User: The target is bacterial 3-methylmercaptopropionyl-CoA ligase.

Target sequence: MDEAGYITVVDRMKDVIKTGGTIVASREVEEALFTHPAVSEVAVIGLPDPKWIEAVTAVVVLRPDHAADEATLIAHARGQLAPFKLPKRIIFRTDLPRNTAGKLLKRELRSEYAG

Starting nanobody, numbered sequentially along the chain: EVQLVESGGGLVQPGGSLTLSCAASGFTHPIEWMAWYRQAPGKKRELVAGIFSGGTTTYMDSVKGRFTISRDNAKNSVYLQMNSLRAEDTAVYYCAALEQIGDDYYLYWGQGTLVTVSS

Here is the predicted structure of the unmutated complex.
Amino acid sequence: MDEAGYITVVDRMKDVIKTGGTIVASREVEEALFTHPAVSEVAVIGLPDPKWIEAVTAVVVLRPDHAADEATLIAHARGQLAPFKLPKRIIFRTDLPRNTAGKLLKRELRSEYAG
Amino acid sequence: EVQLVESGGGLVQPGGSLTLSCAASGFTHPIEWMAWYRQAPGKKRELVAGIFSGGTTTYMDSVKGRFTISRDNAKNSVYLQMNSLRAEDTAVYYCAALEQIGDDYYLYWGQGTLVTVSS
């Protein structure tokens, strides 16, 4: 695919976090965290940060009767992701904001936690 | 049509230097981020260095202090000055450019230019 002379290969990405001089696809981080058995829902966003420009931030809903803390989830993701992609922060909630069609409203999460 | 054209690869001795260039054309929106990636045979493609249009940069740890990324926003060009080259730097180097159109991001890739570091 990448050897196509003058034909440029393109990767389409829906959600990109611009952090520390590079880009991170939020979906890659979401998928890594979602493999943990305690995770019911996850949304990964970039929040303004004076050090990172945007800090990779995971907002997590745990399954009922399951427990996991920030260190546990980050350790789980560390086996799957390069270090610069790891969340700088994990926020725990009981639900995620969605519209009536079920679409996750990341703008609401960014507004709530940008601080 | 969008094109990314790399140049400057070649054969060089350990400790030598090369400058890679990439010219971008055909973009209809500003290129927010440009980068160099590399891929050695049998390995995954890895980010070497990246630069935002505002000048913020990043480098992989093993190239810090040896490689310098820069860009010319007026020409939509990105450069990689590679000094103190080592055998481990041998790879195909790919130019990448990020364009935002509406809510979507498009990461474009060039064809690659081979860098071989060998005695």

Advisor: Every structure and effect on binding here comes from a computational prediction of the interface, not from measurement.

User: Should Y105R, in the binder's CDR3, go into affinity maturation?

Advisor: No; it is predicted to undermine binding. Y105 shares a backbone hydrogen bond with target M13 and lies against M13, V16 and K18. With arginine, no reliable complex emerges, perhaps because the ring's packing is lost and a positive charge arrives beside K18.

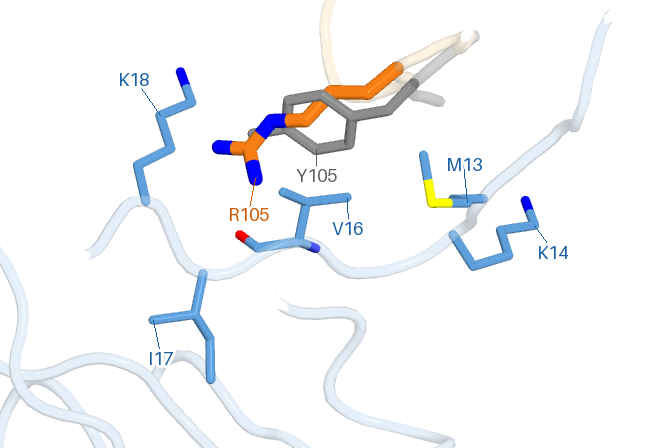
Y105R overlaid on the earlier pose near target M13, V16 and K18, with the old side chain gray, the new one orange and target residues blue. These views use one predicted model apiece and draw its polar contacts as dashes; only those that persist from model to model count as bonds in the text.

User: Is L107I, also in CDR3, expected to enhance or reduce affinity?

Advisor: It is expected to reduce it. L107 pairs its backbone with target D11 and rests its side chain on M13 and I23. The mutant cannot be placed confidently. Isoleucine is similarly hydrophobic but branches closer to the backbone, which may spoil the fit.

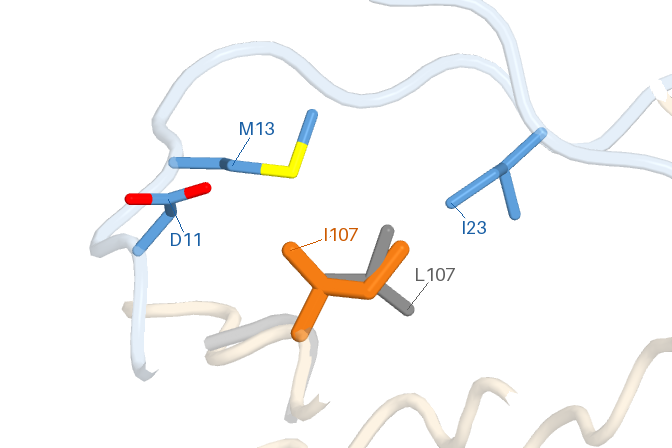
L107I beside target D11, M13 and I23.

User: Does the CDR2 mutant G50L bind more tightly than the running best?

Advisor: No; predicted binding is weaker. G50 only grazes target G21, and the leucine mutant has no dependable binding mode. There may be too little room here for a bulky side chain.

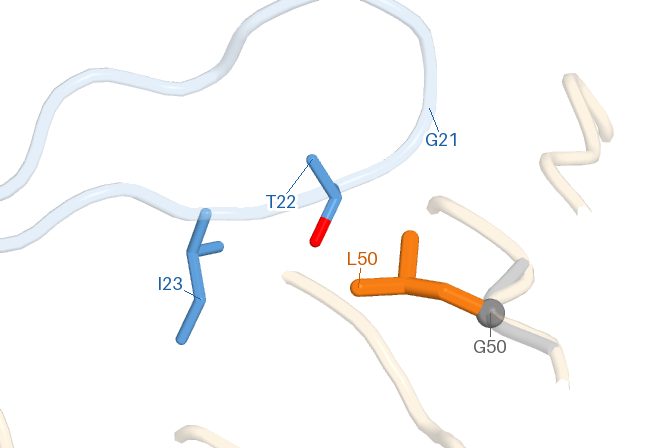
G50L overlaid on the earlier pose near target G21, T22 and I23.

User: Predict the consequence of L107V for target engagement.

Advisor: Engagement is predicted to weaken. Leucine's contacts with target D11, M13 and I23 give way to an uncertain arrangement. Valine shares isoleucine's early branch, suggesting that this spot needs leucine's shape as well as its hydrophobicity.

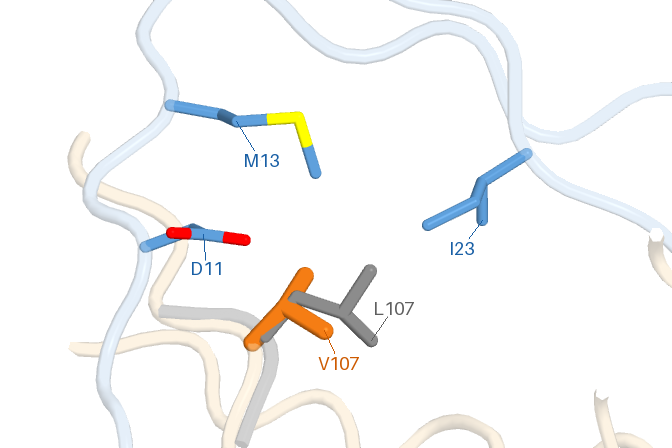
L107V beside target D11, M13 and I23.

User: Is the CDR3 mutant L98D a weaker or stronger partner?

Advisor: Weaker, by the prediction. L98 leans on target I23, while the mutant finds no convincing placement. Burying a carboxylate against that nonpolar side chain is probably costly.

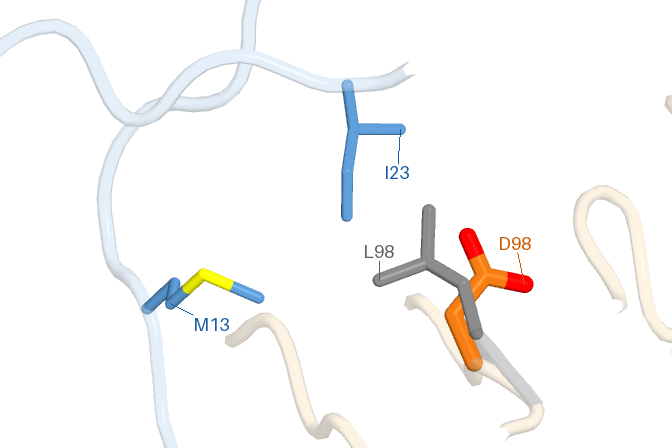
L98D overlaid on the earlier pose near target M13 and I23.

User: Should Y108F, in CDR3, go into affinity maturation?

Advisor: It is optional; predicted binding is about the same. Either ring sits against target T8 and V10, so the hydroxyl looks dispensable. Binder L4 loses its backbone hydrogen bond to T8 at no apparent cost. The starting design remains the running best.

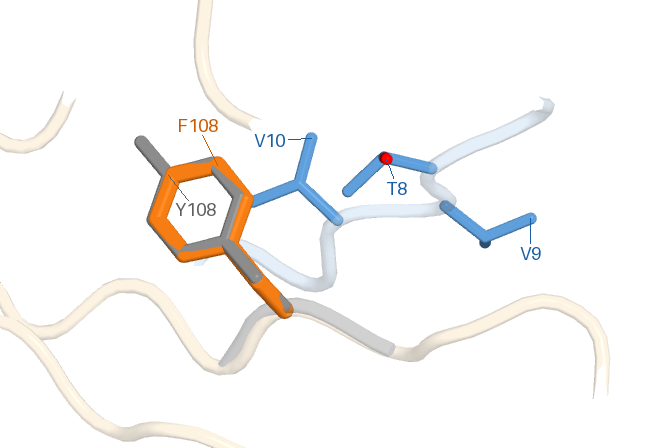
Y108F beside target T8, V9 and V10.

User: Is G50Y/T58Q, in CDR2, expected to enhance or reduce affinity?

Advisor: It is expected to reduce it. Before the change, G50 brushes target G21 and T58 rests on G21 and T22; afterward, the complex is uncertain. Crowding at position 50 would agree with G50L, but the two mutations come together, so neither can be blamed alone.

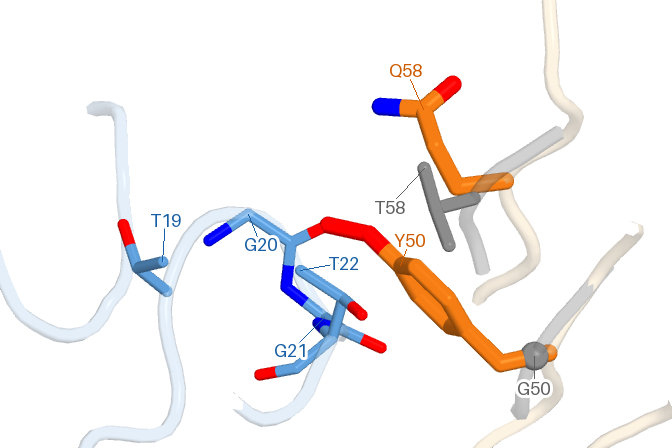
G50Y/T58Q beside target T19, G20, G21 and T22.

User: Does the CDR2 mutant F52Y bind more tightly than the running best?

Advisor: Yes, it is predicted to, and it becomes the running best. The ring keeps its contacts with target K18, G21 and T22, trades I23 for I53, and gains hydrogen bonds to the backbone of T19, G21 and T22, presumably through its new hydroxyl. Those bonds may outweigh the losses elsewhere in the binder: L4's bond to target T8, D104's packing against target K14, and Y105's against target K18.

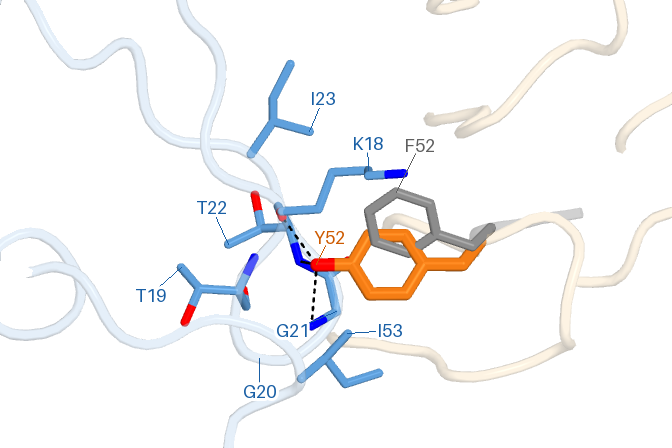
F52Y beside target K18, T19, G21, T22, I23 and I53.

User: With F52Y in place, predict the consequence of Y105D for target engagement.

Advisor: Engagement is predicted to be far weaker. Y105 covers target M13 and V16 and bonds to the M13 backbone, whereas the aspartate mutant has no trustworthy placement. Both a positive and a negative replacement lose out here, which suggests that the ring's broad nonpolar surface is what matters.

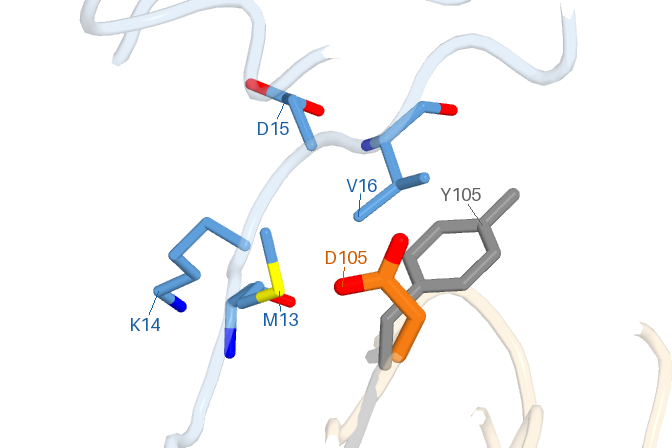
Y105D overlaid on the earlier pose near target M13, K14, D15 and V16.

User: Is W33G/Y52L, spanning CDR1 and CDR2, a weaker or stronger partner?

Advisor: Far weaker, as modelled. W33 bonds to the backbone of target G21 and lies on T22 and I23, while Y52 packs and hydrogen-bonds along the same stretch. Without the two rings, no reliable complex forms. The binder probably loses much of its grip on this loop, though each mutation's share is unknown.

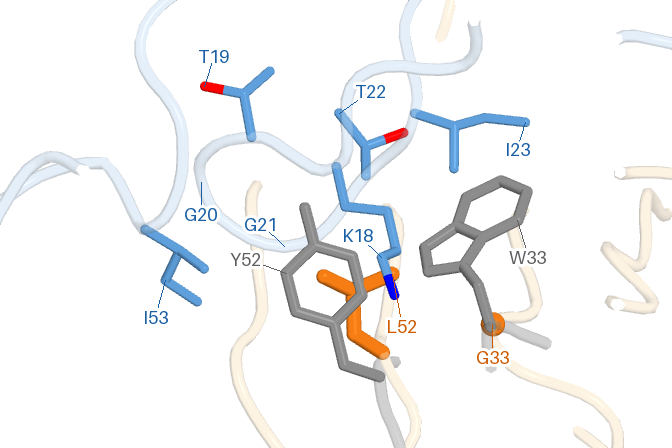
W33G/Y52L beside target K18, G21, T22, I23 and I53.

User: Should D104G, in CDR3, go into affinity maturation?

Advisor: No; it is predicted to undermine binding severely. D104 forms a salt bridge with target R12, and the mutant's position on the target is unresolved. Glycine removes the charge that complements this basic patch, and it may also make the loop too flexible.

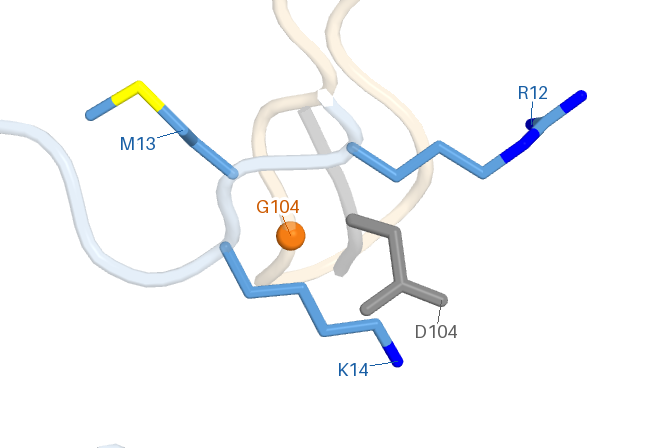
D104G beside target R12, M13 and K14.

User: Is Y52T/T57R, in CDR2, expected to enhance or reduce affinity?

Advisor: It is expected to reduce it sharply. Y52 has packing contacts with target K18, G21, T22 and I53 as well as its hydrogen bonds, while T57 only skims G20 and G21. The mutant yields no convincing complex. Threonine is probably too short to stand in for the ring, but the bulky arginine could also contribute.

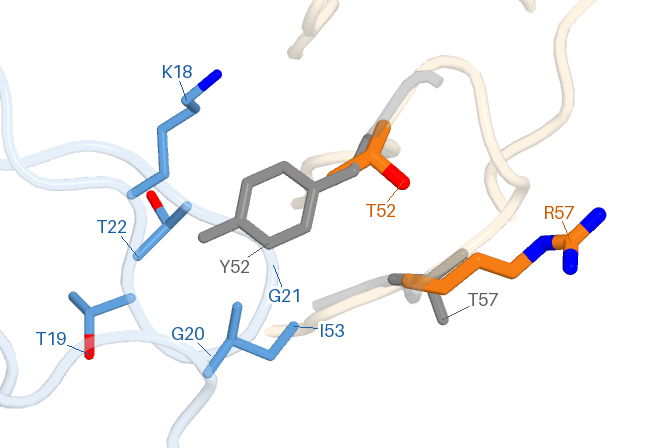
Y52T/T57R beside target K18, G20, G21, T22 and I53.

User: Does the CDR3 mutant D103E bind more tightly than the running best?

Advisor: No, predicted binding is essentially unchanged, and the mutation is not kept. D103 hardly reaches target K14, whereas the longer glutamate forms a salt bridge with target R107. A charge pair at the rim of an interface may gain little over contact with water.

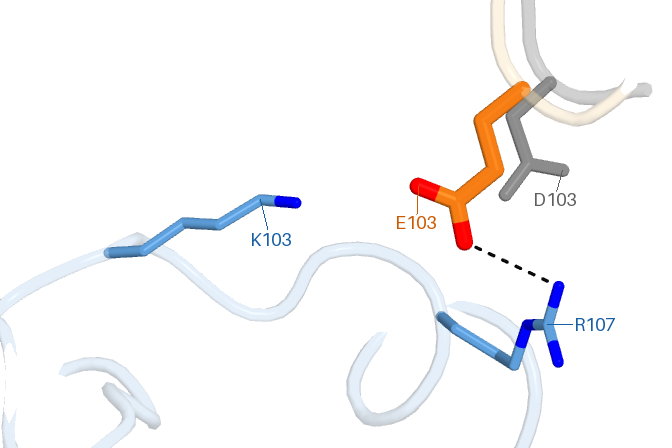
D103E beside target K103 and R107.

User: Predict the consequence of Y52F/T58N for target engagement.

Advisor: Weaker engagement is expected. Returning to phenylalanine gives up the hydrogen bonds to target T19, G21 and T22 and swaps I53 for I23. N58 keeps threonine's contacts with target G21 and T22 and adds a bond to the G20 backbone. Elsewhere, binder Y105 regains target K18, but binder L107 loses target I23. The gains apparently fail to cover the losses.

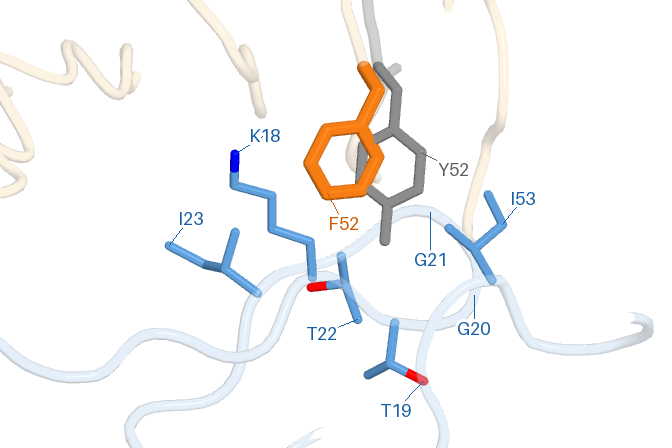
The Y52F mutation of this pair beside target K18, G21, T22, I23 and I53.

User: Is Y52F/T58G a weaker or stronger partner?

Advisor: Stronger, by the prediction, and it becomes the running best. F52 again gives up tyrosine's hydrogen bonds, and G58 makes only glancing contact with target G20 and G21, where threonine sits against G21 and T22. However, binder framework residue L47 now meets target F84, and binder D104 and Y105 recover their packing on target K14 and K18, respectively.

Since F52Y is undone, this mutant differs from the start only by T58G, so glycine accounts for its advantage over the start. Removing the side chain may let the binder settle more snugly around the target loop.

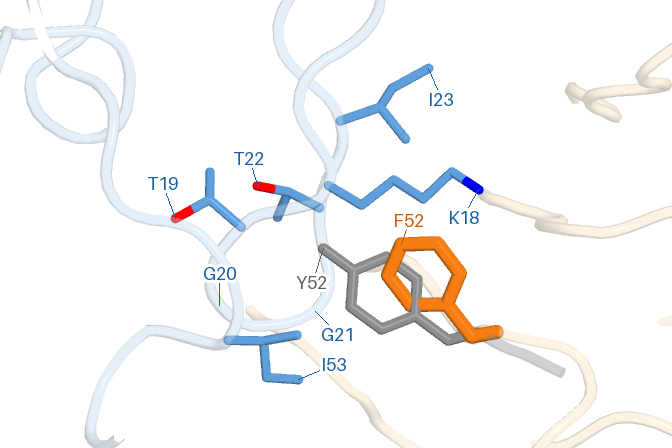
The Y52F mutation of this pair near target K18, T19, G21, T22 and I23.

User: With G58 and F52 in place, should T57Q go into affinity maturation?

Advisor: It is optional; modelled binding is about the same, and the running best keeps T57. Threonine grazes target G20 and G21, and glutamine grazes only G21. Neither side chain seems to contribute much.

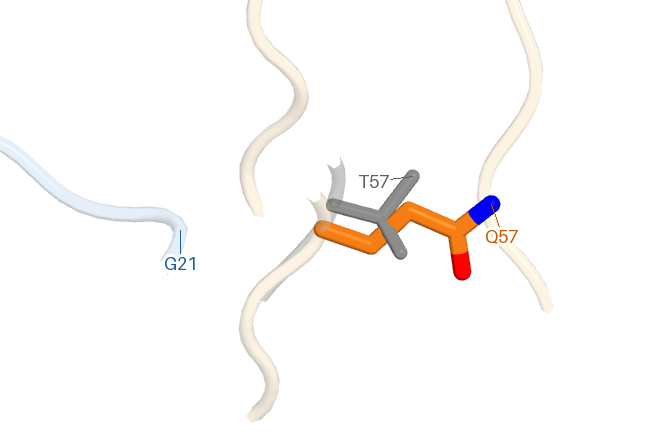
T57Q beside target G21.

User: Is E99T, in CDR3, expected to enhance or reduce affinity?

Advisor: It is expected to enhance it, and the mutation is kept. Neither residue has a lasting contact with the target, so direct contacts do not explain the result. Binder D104 does gain packing against target R12, which hints at an indirect effect on the shape of CDR3.

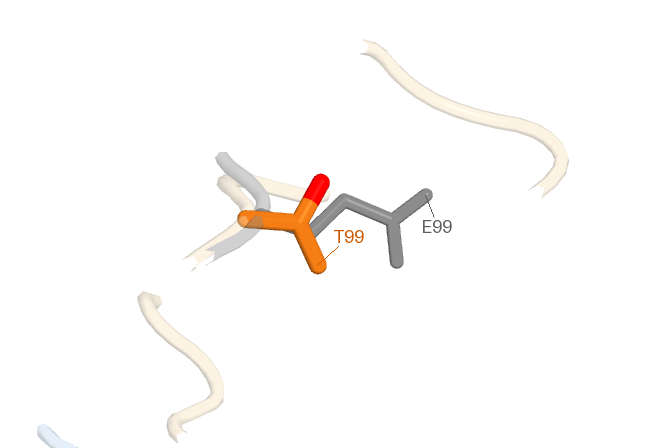
E99T, with no target residue close enough to be drawn.

User: Which design is best overall?

Advisor: The T58G/E99T mutant, which is predicted to bind far better than the start. Its interface is modelled with moderate confidence.

Final sequence: EVQLVESGGGLVQPGGSLTLSCAASGFTHPIEWMAWYRQAPGKKRELVAGIFSGGTTGYMDSVKGRFTISRDNAKNSVYLQMNSLRAEDTAVYYCAALTQIGDDYYLYWGQGTLVTVSS

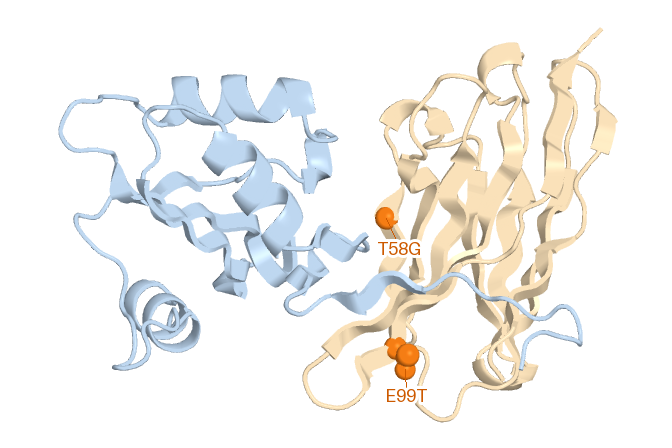
The whole final complex, with the target pale blue, the binder pale orange and the side chains that differ from the start as orange spheres.

User: What does this target want from a binder?

Advisor: The predictions favor a binder that runs alongside the target's V9 to M13 stretch, with backbone hydrogen bonds from binder Y105, L107 and W109 to target M13, D11 and V9, respectively. On the binder, they favor a ring at 105 and leucines at 98 and 107 to cover the nonpolar patch of target M13, V16 and I23. Either tyrosine or phenylalanine serves at 108. Acidic side chains meet the target's basic ones: binder D104 pairs with R12 and K14, and binder E32, which is never varied, with K18.

Around the target's G20 to T22 loop, they favor binder W33 and an aromatic residue at 52, with glycines at 50 and 58. Tyrosine beats phenylalanine at 52 when 58 is threonine, but is untested with G58. Threonine is preferred to glutamate at 99, while D103E and T57Q make little difference.

They argue against bulk at binder position 50, charge at 105, aspartate at 98, isoleucine or valine at 107, losing the acid at 104, and combinations that strip the rings from 52 or 33.